# Designing a minibinder against HadB

The target is the bacterial (3R)-hydroxyacyl-ACP dehydratase subunit HadB.

Target sequence: MSLRKFSDVSVGELLPEKSVTLTRGNLANYAGVSGDPNPIHFSDEVARLAGLPDVVAHGMLSMGIGAGYVTEWLGDPGAVTEYNVRFTSPVIVAADKAAEIEFTAKVKSIDEESKTAVLAIVAKSEGKKIFGRATATVRLA

Starting binder sequence: MTIRMRVEDGRVSVEYERDRGKRFEVFSADVSGASDSEAQFGALELFLLVADKFEGAESLSDEEIEEKIEEFRREIEEARKDPNSPFSVFR

Predicted complex (target, then binder):
Amino acid sequence: MSLRKFSDVSVGELLPEKSVTLTRGNLANYAGVSGDPNPIHFSDEVARLAGLPDVVAHGMLSMGIGAGYVTEWLGDPGAVTEYNVRFTSPVIVAADKAAEIEFTAKVKSIDEESKTAVLAIVAKSEGKKIFGRATATVRLA
Amino acid sequence: MTIRMRVEDGRVSVEYERDRGKRFEVFSADVSGASDSEAQFGALELFLLVADKFEGAESLSDEEIEEKIEEFRREIEEARKDPNSPFSVFR
Repeated sequence: MSLRKFSDVSVGELLPEKSVTLTRGNLANYAGVSGDPNPIHFSDEVARLAGLPDVVAHGMLSMGIGAGYVTEWLGDPGAVTEYNVRFTSPVIVAADKAAEIEFTAKVKSIDEESKTAVLAIVAKSEGKKIFGRATATVRLA
Repeated sequence: MTIRMRVEDGRVSVEYERDRGKRFEVFSADVSGASDSEAQFGALELFLLVADKFEGAESLSDEEIEEKIEEFRREIEEARKDPNSPFSVFR
């Protein structure tokens, strides 16, 4: 994989749109790996008591997938110098329906001196934004 | 909540910010001895752990947040002793 070239990037450019699917099986597997014991991610009763329609994905999982979306476009995860995410809404995952997170992003600014770009990232689940302000600063070749 | 990661001038930092509230520096370290790739990879892993640790912390007092930060710092100090850890480059 090669790092995206500065000459190939322009302000206003849209990154390819990407949809990522999450199931309760994915959440259960992640809870086992991460060691997060919070039952709001796997118990319908706890989710209901919290006022939610279904269990929720781990916030870090959604943010980590967002970082992967950026690095796939960038070509080198080592070239992300800033990543700022306001997490505002959980991803709801029903028992019998996979959740979908749709990622889009736009090149908000570039800096010729440092050969960097700032990306503005939008993530939606069921039409609702799950991030507020979300940006990544990346180095380009 | 907002989590902010930055790798600049041989330093890594990660901050937690509650909505309409104070920013807390959760962890920072010298990474000038590491390659850019190692430093940035460690920073992203740190970002994800902070996001996990502070999920649901919006209702906590400033004092409770500072206690979580202190606990988190101890965890990272222990983790970086493992040379295979992405955090071993932090100093």

Every structure and binding effect described here is computed, and none has been measured.

## The binder's first helix

What happens if we change binder aspartate 52 to arginine? The aspartate rests against target Met60, close to the like charge of target Asp36.

Prediction: The mutant binds more weakly than the starting design, which remains the running best. It has no dependable modelled position on the target, so contacts cannot tell us why reversing the charge fails to help.

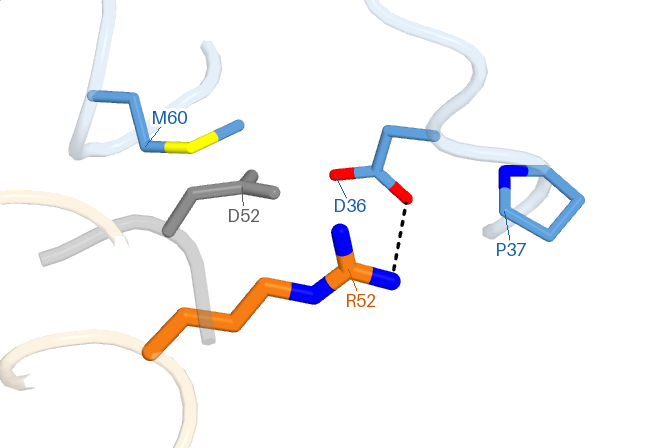
Binder aspartate 52 to arginine, with the old side chain gray, the new one orange, and target Asp36, Pro37 and Met60 blue. These views use one predicted model apiece and draw its polar contacts as dashes; some don't hold up in repeat predictions, and the text doesn't count them.

Near the other end of the helix, the binder's own Asp36 forms a salt bridge with target Arg139. What do you expect from changing aspartate 36 to glutamate?

Prediction: Binding stays about the same, and the starting design is kept. The longer glutamate makes the same salt bridge, which probably explains the similar result, although binder Gln40 loses contact with target Val80.

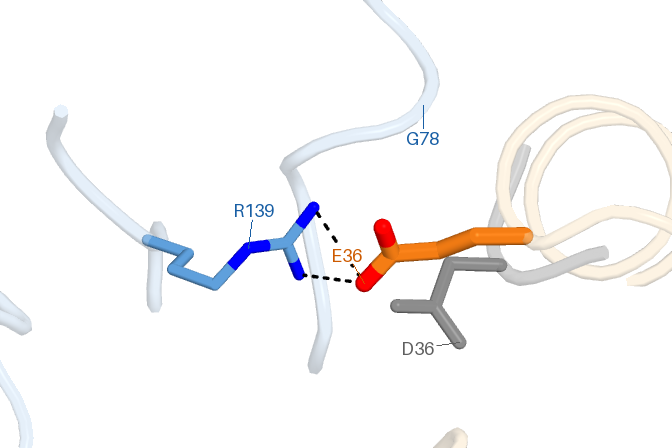
Binder aspartate 36 to glutamate, beside target Gly78 and Arg139.

Midway along the helix, binder Leu44 only grazes target Pro77 and Tyr83. What comes of changing leucine 44 to valine?

Prediction: The substitution destabilizes the complex and is dropped. No reliable arrangement emerges to explain this, though valine is shorter and generally less suited to a helix than leucine, and either property could matter.

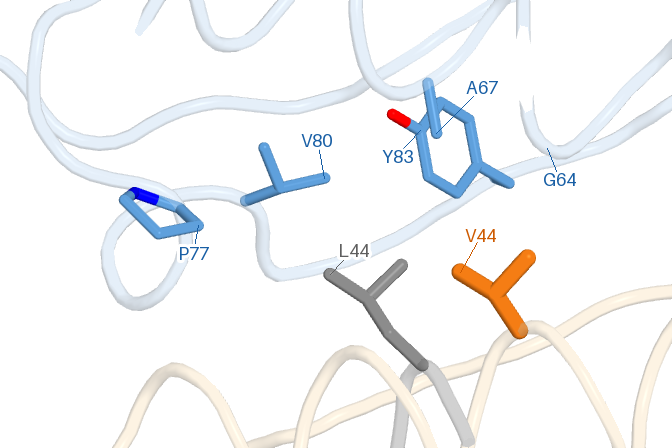
Binder leucine 44 to valine, with target Gly64, Ala67, Pro77, Val80 and Tyr83.

Suppose we change binder glutamine 40 to asparagine and phenylalanine 41 to tyrosine. Gln40 lies against the target loop at Gly78, Ala79 and Val80 and hydrogen-bonds to the Ala79 backbone, while Phe41 has no lasting contact with the target. How does the pair fare?

Prediction: This mutant binds far more tightly and becomes the running best, so both substitutions carry forward. Asn40 hydrogen-bonds to the backbone of target Gly78 and fits against Gly78, Val80 and Thr81, while Tyr41 meets target Pro77. The shorter amide may suit this loop better, and aromatic rings often sit well against proline, but we cannot divide the credit between the two.

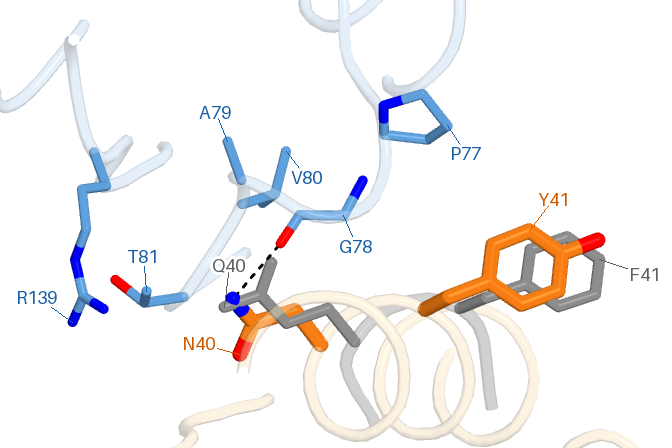
Binder glutamine 40 to asparagine and phenylalanine 41 to tyrosine, with target Pro77 through Thr81 and Arg139.

## The helix face and its neighbors

In the binder's first strand, Ile3 makes a backbone hydrogen bond with target Val85. On the helix, binder Phe47 nestles against target Met63, Tyr83 and Val85. What if we change isoleucine 3 to valine and phenylalanine 47 to tryptophan?

Prediction: Together they greatly destabilize the complex, and neither is kept. The binder's placement becomes uncertain. Tryptophan may be too bulky for this hydrophobic patch, but the smaller strand residue could also contribute.

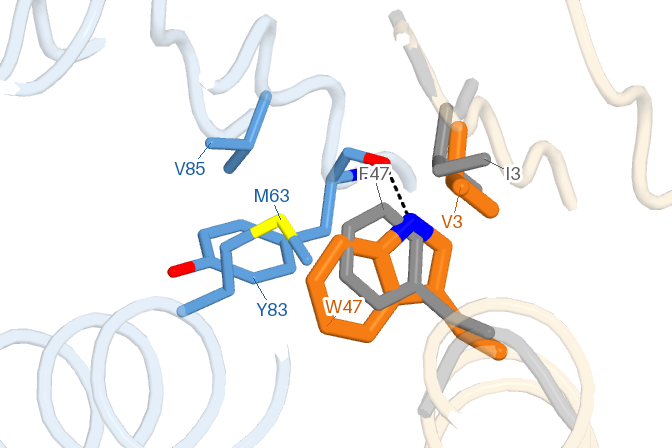
Binder phenylalanine 47 to tryptophan and isoleucine 3 to valine, with target Met63, Tyr83 and Val85.

Now consider binder aspartate 19 to lysine with alanine 51 to isoleucine. Asp19, in a loop, forms a salt bridge with target Arg86, and Ala51, on the helix, touches target Met60 and Met63. Which way does binding move?

Prediction: The mutant binds more weakly, so the running best stands. Ile51 keeps both methionine contacts and also reaches target Gly59 and Phe87, but Lys19 finds no regular partner. Binder Asn40 trades packing against target Val80 for a hydrogen bond to its backbone, and binder Tyr41 leaves target Pro77. The lost salt bridge may outweigh the added packing, though neither substitution is tested alone.

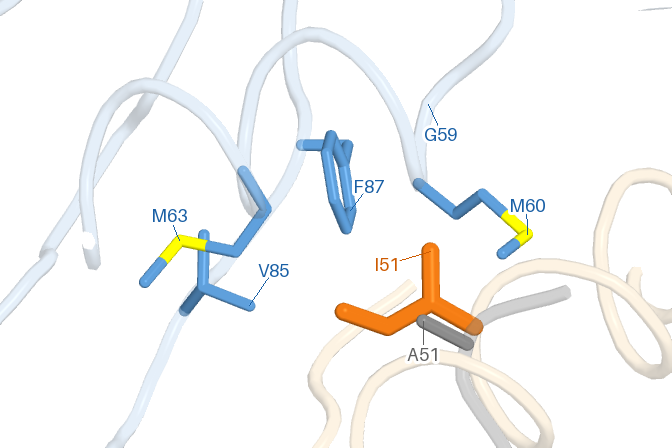
Binder alanine 51 to isoleucine, among target Gly59, Met60, Met63, Val85 and Phe87.

## The target loop around Gly78

Binder Asn40 hydrogen-bonds to the backbone of target Gly78 and also touches Val80 and Thr81. What follows from changing asparagine 40 to leucine, similar in size but nonpolar?

Prediction: Binding is far weaker, and asparagine stays. The binder shifts on the target, with Leu40 resting on target Pro77. Binder Ile3 and Leu48 gain contacts with target Phe87 and Met60, respectively, while binder Met5, Tyr41 and Ala51 lose theirs with target Glu82, Pro77 and Met60. A leucine side chain cannot hydrogen-bond, which suggests that the amide's bond to the loop helps hold the helix in place.

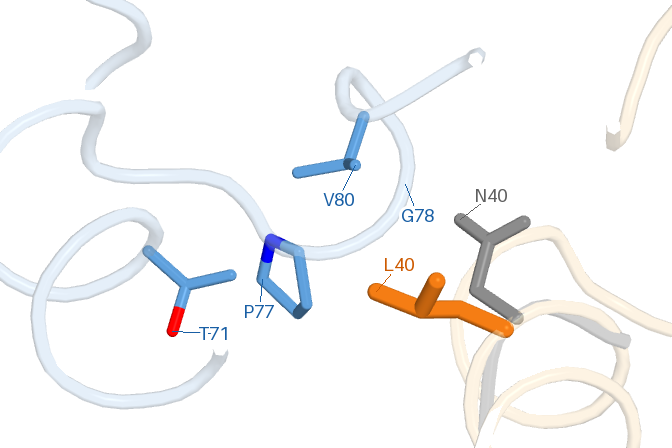
Binder asparagine 40 to leucine, with the old binder laid onto the new pose near target Thr71, Pro77, Gly78 and Val80.

What about binder asparagine 40 to arginine, together with isoleucine 3 to arginine? The outgoing residues hydrogen-bond to the target backbone at Gly78 and Val85, respectively.

Prediction: The complex is strongly destabilized, and the mutant is set aside. Its modelled position is too uncertain for us to read contacts. Arginine can donate hydrogen bonds but may be too long for position 40, and a charge at position 3 may sit poorly beside target Val85.

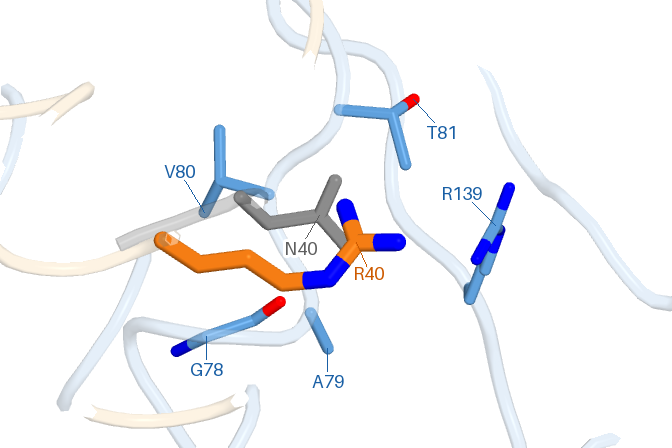
Binder asparagine 40 to arginine, with target Gly78 through Thr81 and Arg139.

## The paired strands and the helix alongside

On the binder's first strand, Arg6 lies against target Glu82. How does the complex respond if we change arginine 6 to glutamine?

Prediction: The mutant binds more weakly, and arginine is retained. Gln6 still touches target Glu82, but binder Tyr41 loses target Pro77. A positive charge probably helps beside this acidic target residue, even though the running best shows no salt bridge there.

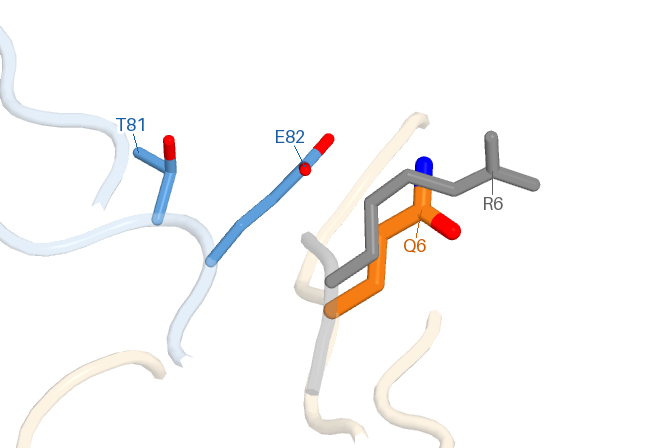
Binder arginine 6 to glutamine, next to target Thr81 and Glu82.

Next door, binder Met5 stretches across target Val80 through Tyr83 and makes backbone hydrogen bonds with Tyr83 and Asn84. On the helix, binder Ser37 just brushes target Asp76 and Gly78. What would changing methionine 5 to leucine and serine 37 to aspartate do?

Prediction: The pair destabilizes the complex by a wide margin and is discarded. Without a trustworthy bound structure, we can only suggest causes: branched leucine may not fit where flexible methionine does, and Asp37 may be repelled by target Asp76.

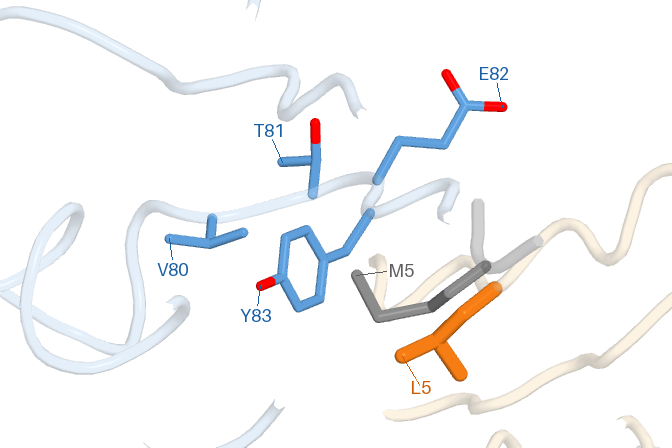
Binder methionine 5 to leucine, with target Val80, Thr81, Glu82 and Tyr83.

Binder Ala51 sits against target Met60 and Met63, and in the loop after the helix, binder Glu55 hydrogen-bonds to the backbone of target Gly59. What is your guess for alanine 51 to threonine with glutamate 55 to lysine?

Prediction: This mutant binds much more weakly, leaving the running best unchanged. It cannot be placed reliably on the target. Lysine's side chain cannot accept a backbone hydrogen bond as glutamate's can, and threonine brings a hydroxyl toward two methionines, so either might be responsible.

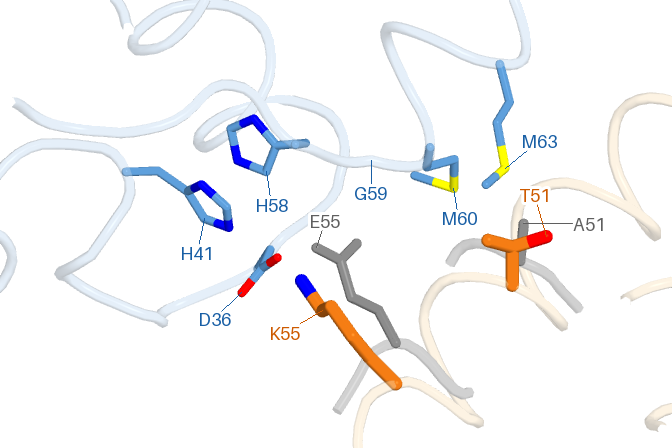
Binder glutamate 55 to lysine and alanine 51 to threonine, near target His58, Gly59, Met60 and Met63.

Return to binder Phe47, whose ring meets target Met63, Tyr83 and Val85. What does adding a hydroxyl do, when we change phenylalanine 47 to tyrosine?

Prediction: That single substitution greatly destabilizes the complex, so phenylalanine stays. No clear binding arrangement emerges. The likely reason is that this patch offers neither room nor a hydrogen-bond partner for the hydroxyl, and a snug fit would also agree with the earlier tryptophan mutant.

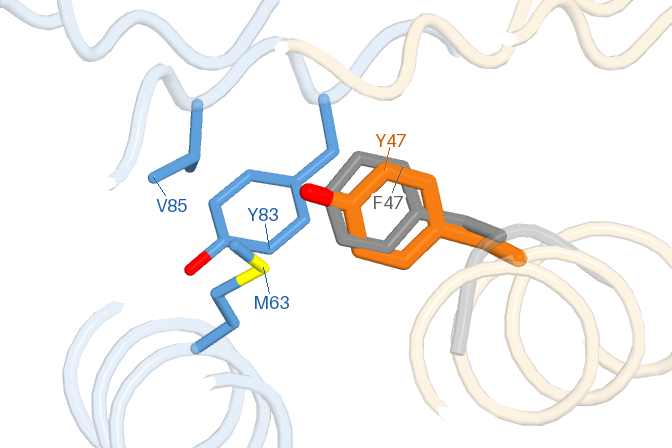
Binder phenylalanine 47 to tyrosine, with target Met63, Tyr83 and Val85.

In the running best, binder Met5 lies along target Val80 through Tyr83, and binder Leu44 also presses on Tyr83. What happens if we change methionine 5 to arginine and leucine 44 to glutamate?

Prediction: Binding is much weaker, and both substitutions are dropped. Arg5 keeps its backbone bond and packing with target Tyr83 but loses methionine's other contacts, while Glu44 scarcely reaches target Ala67. Binder Asn40 moves its hydrogen bond from target Gly78 to Pro77 and leaves Val80. Binder Arg6 loses target Glu82, although binder Leu48 gains target Met60. Charged side chains are probably poor replacements for the nonpolar packing here, but their separate effects are unknown.

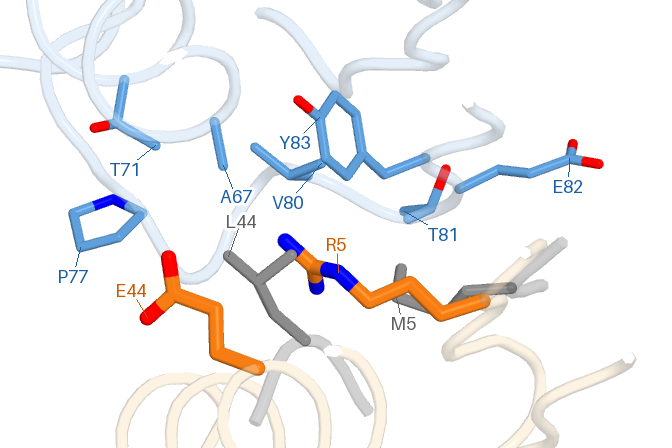
Binder methionine 5 to arginine and leucine 44 to glutamate, with target Ala67, Pro77 and Val80 through Tyr83.

## The edges of the interface

Binder Ser37 lightly touches target Asp76 and Gly78, and binder Asn40 hydrogen-bonds to the same loop. How does serine 37 to aspartate combine with asparagine 40 to leucine?

Prediction: The combination binds far more weakly and is not carried forward. Its position on the target is unresolved. Leu40 alone already causes a large predicted loss, so we learn little about Asp37.

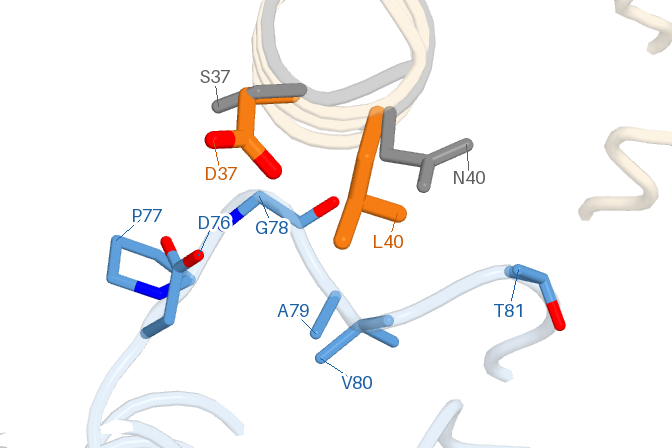
Binder asparagine 40 to leucine and serine 37 to aspartate, with the mutant laid onto the earlier design's pose beside target Asp76 through Thr81.

At the tip of the first strand, binder Met1 pairs its backbone with target Phe87, and farther along, binder Arg6 touches target Glu82. Where do methionine 1 to aspartate and arginine 6 to tyrosine take us?

Prediction: They strongly destabilize the complex, and the running best holds. Asp1 keeps the backbone bond, both it and binder Ile3 now lie against target Phe87, and Tyr6 still meets target Glu82. However, binder Met5 loses its packing with target Tyr83, and binder Glu55 its bond to target Gly59. Removing the charge at position 6 may hurt, as with glutamine, but the contacts do not clearly explain so large a loss.

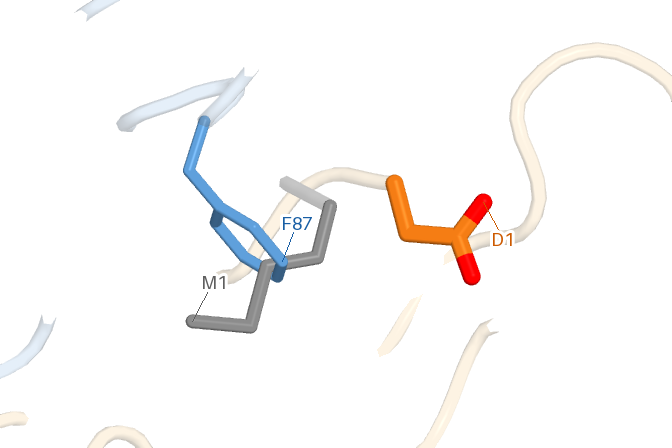
Binder methionine 1 to aspartate, with the old binder laid onto the new pose beside target Phe87.

Binder Asp36 still forms its salt bridge with target Arg139. What does changing aspartate 36 to glutamate do in a binder that now carries Asn40 and Tyr41?

Prediction: Here the substitution stabilizes the complex, and the mutant becomes the running best. Glu36 keeps the salt bridge and also lies against target Arg139, while binder Leu48 gains target Met60. The same substitution makes little difference in the starting design, so Asn40 and Tyr41 may seat the helix where the extra length becomes useful.

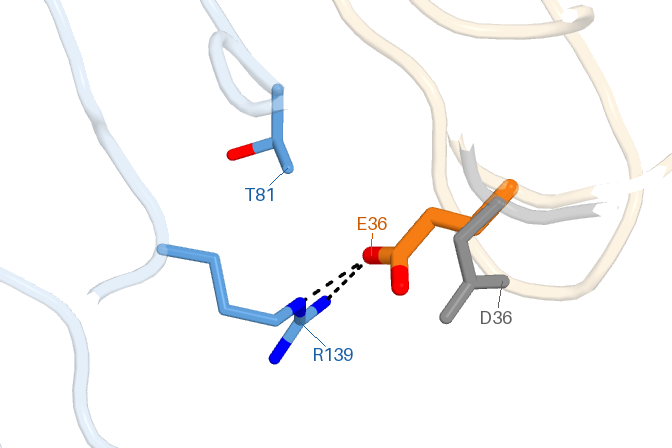
Binder aspartate 36 to glutamate, with target Thr81 and Arg139.

## The whole interface

The best design overall combines aspartate 36 to glutamate, glutamine 40 to asparagine and phenylalanine 41 to tyrosine. It is predicted to bind far more tightly than the starting design, and its interface is modelled with confidence.

Final binder sequence: MTIRMRVEDGRVSVEYERDRGKRFEVFSADVSGASESEANYGALELFLLVADKFEGAESLSDEEIEEKIEEFRREIEEARKDPNSPFSVFR

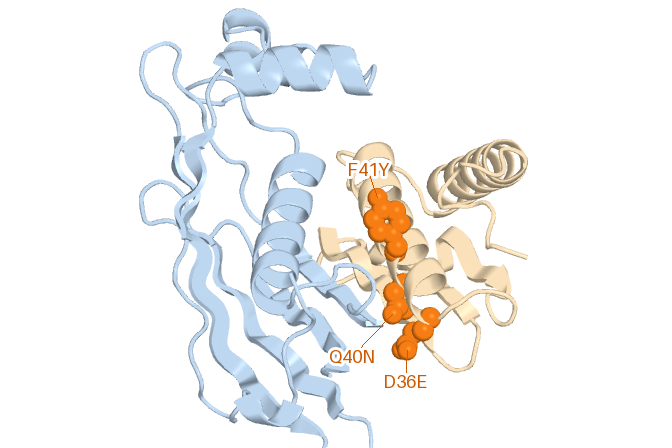
The whole final complex, with the target pale blue, the binder pale orange, and the side chains that differ from the start as orange spheres.

So what does HadB want from a binder? The predictions favor a strand whose backbone pairs, at binder positions 1, 3, 5 and 7, with target Phe87, Val85, Tyr83 and Thr81. Along it, they favor keeping flexible, nonpolar methionine at 5 and a positive side chain at 6, beside target Glu82.

On the binder's helix, they favor a nonpolar face of Leu44, Phe47, Leu48 and Ala51 over target Met60, Met63, Gly64, Tyr83 and Val85. A short amide at binder position 40, together with tyrosine at 41, suits the target loop around Pro77 and Gly78. Acidic binder residues complete the interface: Glu36 with target Arg139, Asp19 with target Arg86, and Glu55 with the backbone of target Gly59.

The clearest things to avoid in the binder, each predicted to weaken binding on its own, are leucine at 40 and tyrosine at 47, followed by valine at 44, glutamine at 6 and arginine at 52. Tryptophan at 47, new charges at 1, 3, 5, 37 or 44, and reversed charges at 19 or 55 also look unfavorable, though that evidence comes only from paired substitutions.